# Nanobody swaps against an Arc-like domain

The target is an Arc-like DNA binding domain-containing protein from Acetobacter.

Target sequence: MSNSESQLHVRVPARLKAEIESAAKASGRSMNAEIVYRLESGIPDDSPGLRFLKEEAAELEFQIDGLKRERAEQSAQVKDYEKIGGDLVASAILRMEIRATTARLVEAESRLRRIRRVIDGC

Starting nanobody, numbered sequentially: EVQLQASGGGLVQAGGSLRLSCAASRSNGIMILAGWYRQAPGKQRELVASILLEDNAKYPDSVKGRFAISRDNAENTVYLQMNSLKPEDTAVYYCNTFFDGGNNFWGQGTQVTVSS

All complexes here are modelled, and all binding outcomes are predicted rather than measured.

## Near target L94 and E97

Problem: The starting binder is the first template, the best design so far. What does the swap L33->P in its CDR1 do?

Solution: The variant is predicted to bind more weakly and is dropped. L33 rests against target Y81 and A90, whereas the proline version cannot be placed reliably. Proline may distort the backbone as well as removing hydrophobic surface.

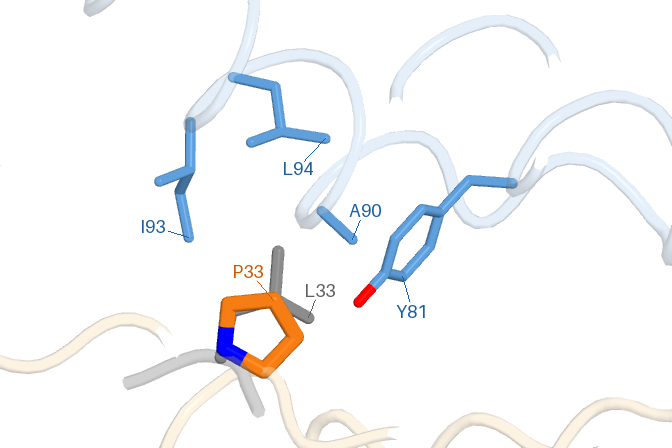
L33->P near target Y81 and A90, with the old side chain gray, the new one orange and target residues blue. Throughout, dashed lines are the polar contacts of just the one model drawn; the description keeps to bonds found in a majority of the models.

Problem: How does F98->R in CDR3 fare?

Solution: It is predicted to bind more tightly and becomes the template. Phenylalanine lies against target I93, L94 and E97. Arginine keeps L94, forms a salt bridge with E97 and hydrogen-bonds to target Q77, while binder Y37 gains a hydrogen bond to target D80. A long chain with a charged tip seems to suit this partly oily, partly acidic patch.

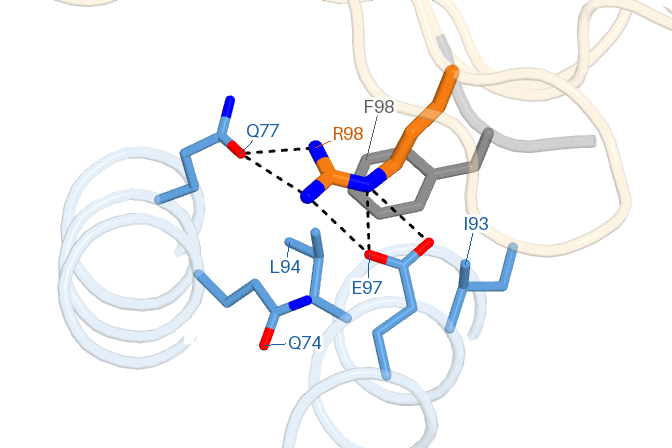
F98->R with target Q77, L94 and E97.

Problem: What follows from G102->K, also in CDR3?

Solution: Predicted binding is about the same, so the template stays. Both residues merely graze target E97, and the added charge finds no salt bridge.

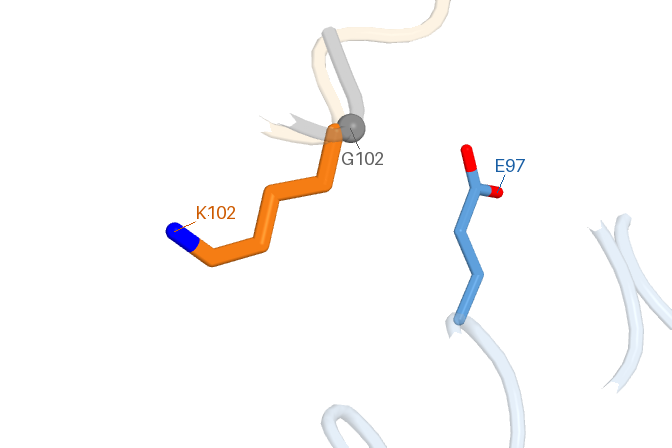
G102->K beside target E97.

## Around target Q77 and Y81

Problem: What happens with L33->F, S50->I in CDR2 and N104->S in CDR3?

Solution: This variant is predicted to bind more weakly and is set aside. The pose shifts, and F33 meets target Q77 instead of Y81 and A90. I50 extends serine's contact with target Y81 to D80 and I84, and S104 adds a hydrogen bond to target E73. However, binder Y37 loses its bond to Q77, and binder R45 its salt bridges with E73 and D80. These framework losses may outweigh the gains.

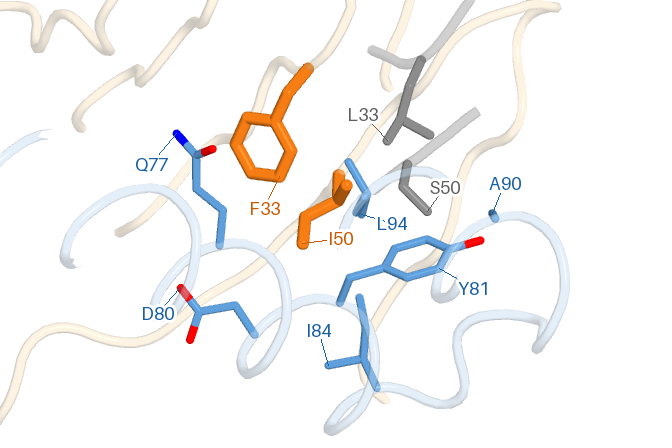
S50->I and L33->F with target Q77, D80, Y81 and I84.

Problem: How does R98->Y compare with the template?

Solution: Tyrosine is predicted to bind much more weakly, so arginine stays. The ring touches target I93 and E97 but gives up the salt bridge and the bond to target Q77. Binder Y37 also loses its hydrogen bonds to target Q77 and D80, suggesting that position 98 supports a wider polar network.

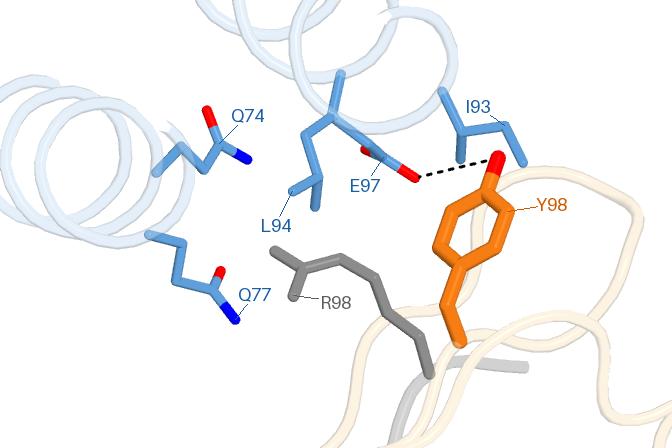
R98->Y with target Q77, I93 and E97.

Problem: What do S50->G, R98->K and G102->S do together?

Solution: The combination is predicted to bind more weakly and is dropped. G50 only brushes target Y81, where serine made firm contact. K98 touches target L94 and E97 without arginine's salt bridge or hydrogen bond, and S102 remains marginal. Either loss could matter, but neither is isolated.

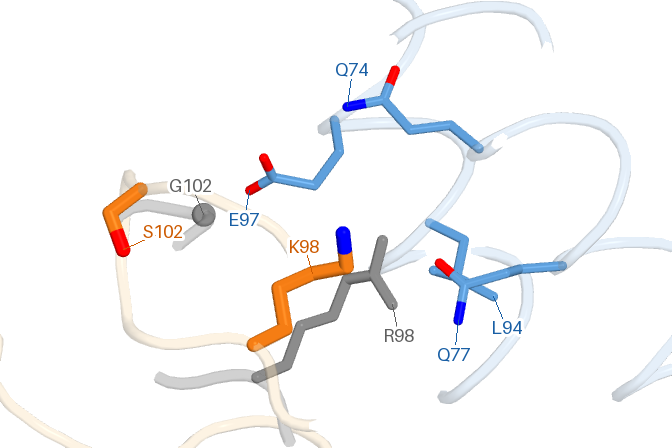
R98->K and G102->S near target Q77, L94 and E97.

## Across the CDR loops

Problem: What comes of L52->P and Y59->R in CDR2, plus G102->P?

Solution: The model predicts much weaker binding, and the template stays. P52 keeps leucine's contact with target V89 but loses D87. R59 gives up tyrosine's faint touch on target I84, and P102 grazes target E70 instead of E97. Such small losses explain little, though the prolines may reshape their loops.

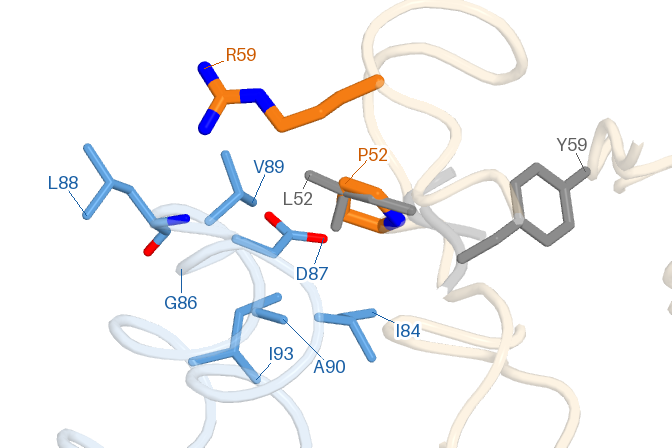
L52->P and Y59->R near target I84, D87 and V89.

Problem: How does CDR3 respond to N96->P, G102->Q and N104->V?

Solution: The variant is predicted to bind much more weakly and is discarded. No dependable complex emerges. Both asparagines hydrogen-bond to target Q77 in the template, which proline and valine side chains cannot do.

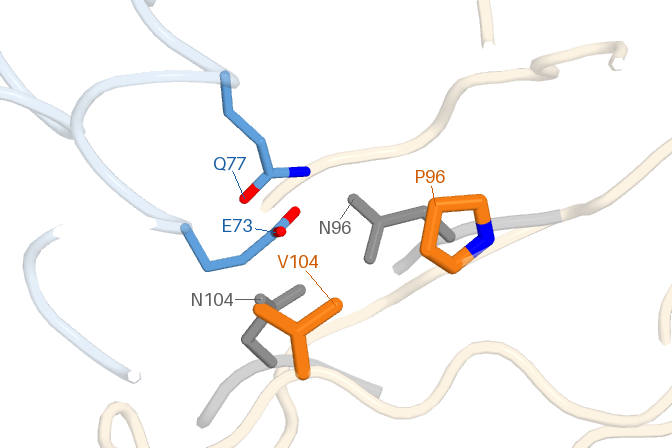
N104->V and N96->P near target E73 and Q77, overlaid on the template's pose.

Problem: What is the effect of L33->T, L52->N and Y59->V?

Solution: Much weaker binding is predicted, with an uncertain pose, so none carries forward. In the template, L33 covers target Y81 and A90, and L52 meets target D87 and V89. Making both polar plausibly leaves this largely hydrophobic surface poorly covered.

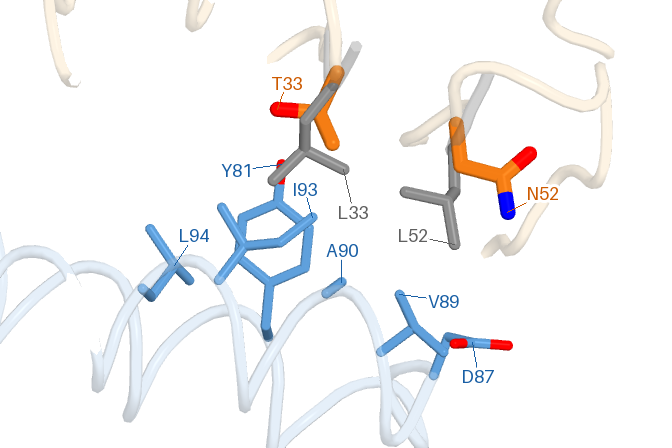
L52->N and L33->T near target Y81, V89 and A90, overlaid on the template's pose.

Problem: How do I32->P in CDR1, S50->E and N104->F fare?

Solution: Together they are predicted to bind much more weakly and are dropped. The binder's placement is unresolved. The original residues meet target I93, Y81 and Q77 respectively. Phenylalanine cannot replace asparagine's hydrogen bond, and glutamate may put an unwelcome charge against Y81.

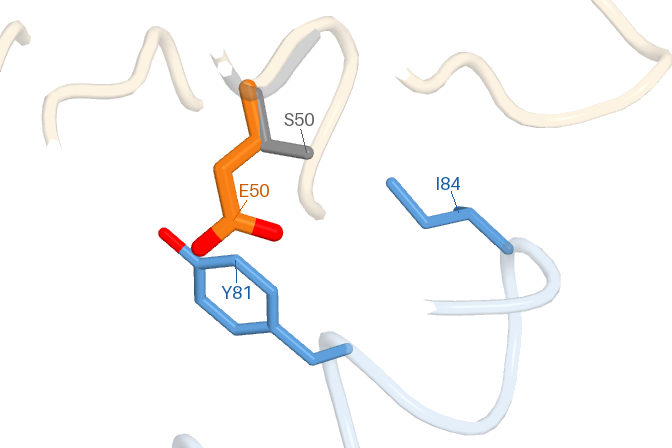
S50->E near target Y81 and I84, overlaid on the template's pose.

## From target Y81 to E97

Problem: What about A34->I in CDR1, with R98->H and G102->K?

Solution: Predicted binding hardly changes, and the template stays. H98 hydrogen-bonds to target Q77 and E97, perhaps making up for the lost salt bridge. Binder L33 gains target L94, while binder Y37 loses its bond to target D80. Positions 34 and 102 still scarcely reach the target.

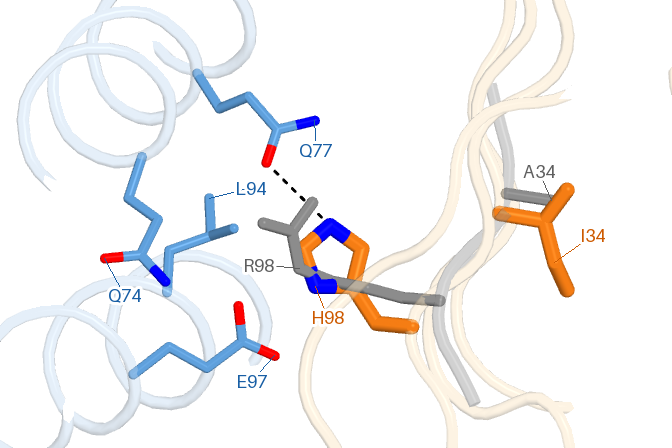
R98->H and A34->I, shown with target Q77, L94 and E97.

Problem: What results from K58->L and Y59->Q in CDR2, with R98->Q?

Solution: This set is predicted to bind much more weakly and is rejected. No pose can be trusted. It removes positive charges beside two acidic target residues, K58 by D87 and R98 by E97, which may contribute.

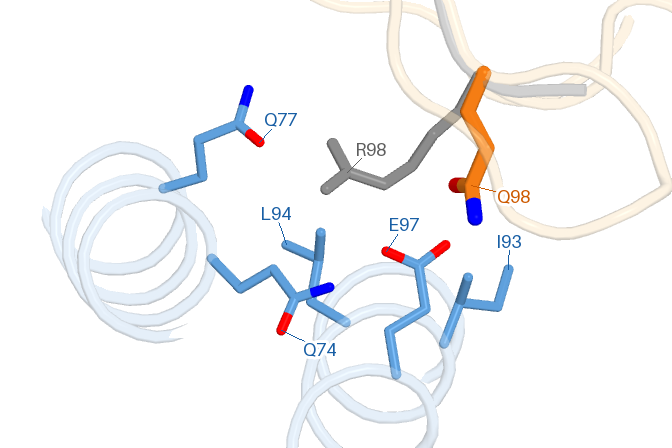
R98->Q near target Q77 and E97, overlaid on the template's pose.

Problem: How do A34->S, L52->T and R98->K fare together?

Solution: The variant is predicted to bind more tightly and becomes the template, with all three swaps. K98 keeps arginine's contacts, including the salt bridge to target E97 that lysine lacked alongside S50->G and G102->S. T52 preserves contact with target D87 and V89, and S34, like alanine, only skims target Y81. Binder L33 now also reaches target I93 and L94. This wider hydrophobic contact may explain the gain, though no single swap can be credited.

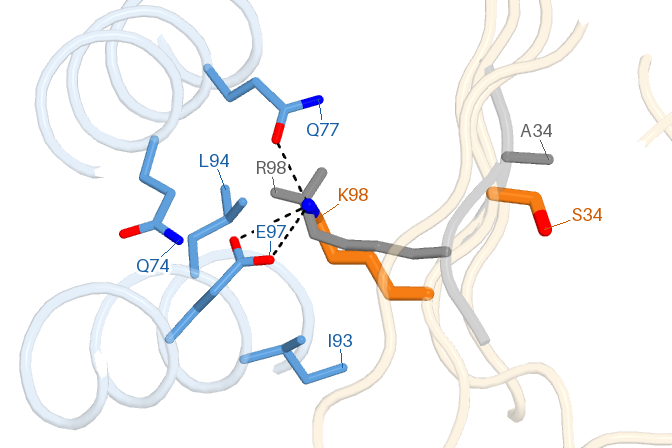
R98->K and A34->S, shown with target Q77, L94 and E97.

Problem: What happens with S50->I and L53->F in CDR2, plus K98->L?

Solution: The prediction is for much weaker binding, so the template stays. The new contacts cannot be established. Leucine cannot supply lysine's polar bonds to target Q77 and E97, though added bulk at 50 or 53 could also matter.

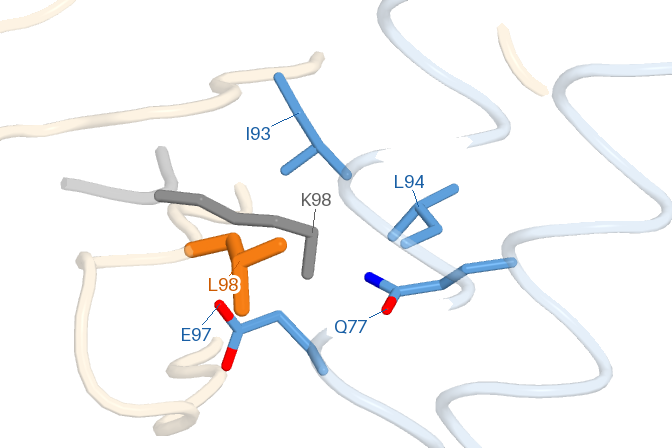
K98->L with target Q77, L94 and E97.

## Near target Q77 and D87

Problem: What does N104->W do alone?

Solution: It is predicted to bind much more weakly and is dropped. In this template N104 only grazes target E97, whereas tryptophan presses against target Q77. Binder L33 loses target A90 and I93, and binder T52 loses target V89. The large ring seems to lever the binder off these hydrophobic residues.

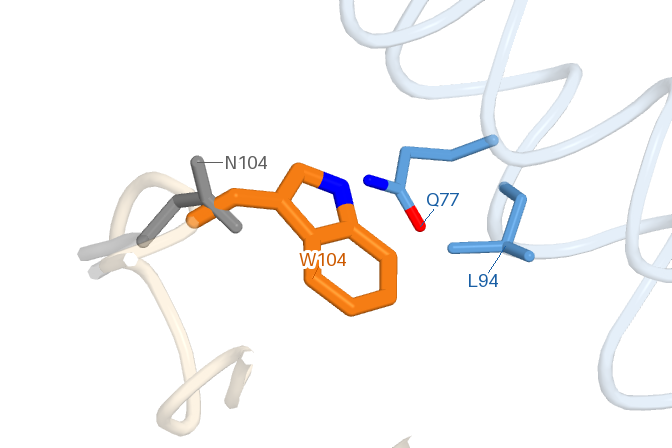
N104->W near target Q77 and L94, with the old binder overlaid on the new pose.

Problem: What follows from T52->I and N56->P in CDR2, with N104->R?

Solution: This variant is predicted to bind much more weakly and is discarded. R104 bonds to target Q77 and E97, but binder K98 loses Q77. I52 moves from target D87 and V89 to Y81 and A90, while binder L33 loses A90 and I93. P56 gives up a faint contact with D87, which binder D55 now approaches with like charge. The new contacts appear to displace better ones.

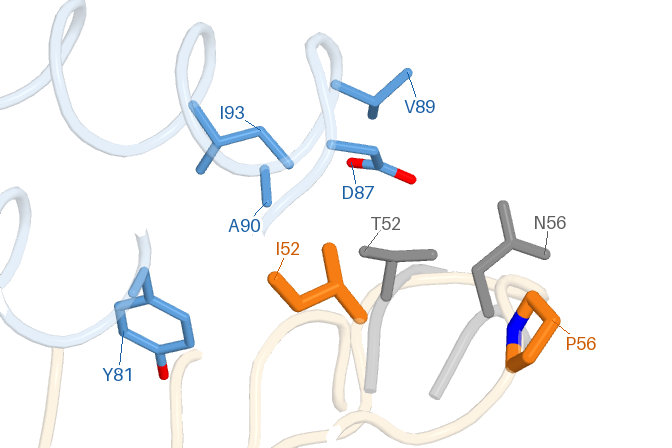
T52->I and N56->P near target Y81, D87, V89 and A90.

Problem: What is the result of L33->M, N56->F and N96->D?

Solution: Much weaker binding is predicted, and the template is kept. The model settles on no reliable arrangement. Methionine may fit L33's hydrophobic patch less well, and aspartate puts a negative charge where N96 bonds to target Q77, near the target's acidic residues.

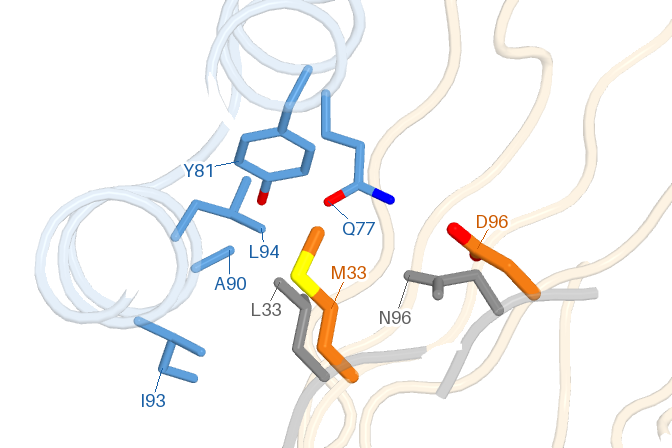
L33->M and N96->D with target Q77, Y81, A90 and L94.

## The whole interface

The best design overall carries A34->S, L52->T and F98->K, the last by way of arginine. It is predicted to bind much more tightly than the start, with moderate confidence in the modelled interface.

Final sequence: EVQLQASGGGLVQAGGSLRLSCAASRSNGIMILSGWYRQAPGKQRELVASITLEDNAKYPDSVKGRFAISRDNAENTVYLQMNSLKPEDTAVYYCNTKFDGGNNFWGQGTQVTVSS

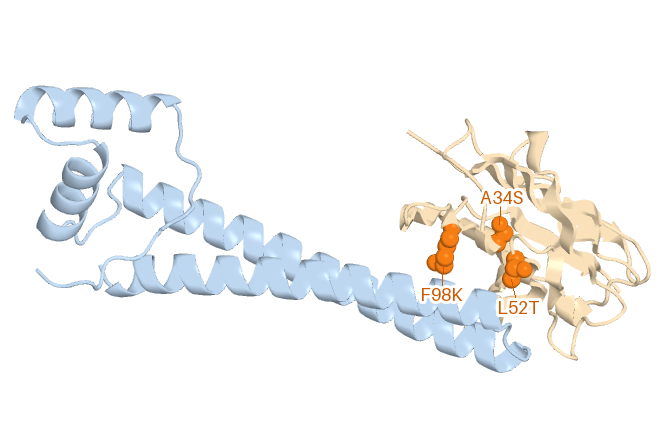
The final complex, with the target pale blue, the binder pale orange and side chains that differ from the start as orange spheres.

The predictions favor a binder that covers the target's hydrophobic helix surfaces while pairing with their polar residues. Binder L33 spans target Y81, A90, I93 and L94, with binder I32 also on I93. Position 98 favors arginine or lysine, reaching target Q77 and E97; histidine is tolerated in one combination. Binder Y37 and N96 also hydrogen-bond to Q77, and binder R45 pairs with target E73 and D80.

Around target Y81 and I84, the favored design keeps binder L47, K58, P60 and a small S50, with threonine at 52 meeting target D87 and V89. Binder position 102 contributes little. The predictions argue against proline at 33, an aromatic ring like tyrosine or phenylalanine at 98, and tryptophan at 104. They also caution against other loop prolines and new acidic side chains, although those appear only in combined swaps.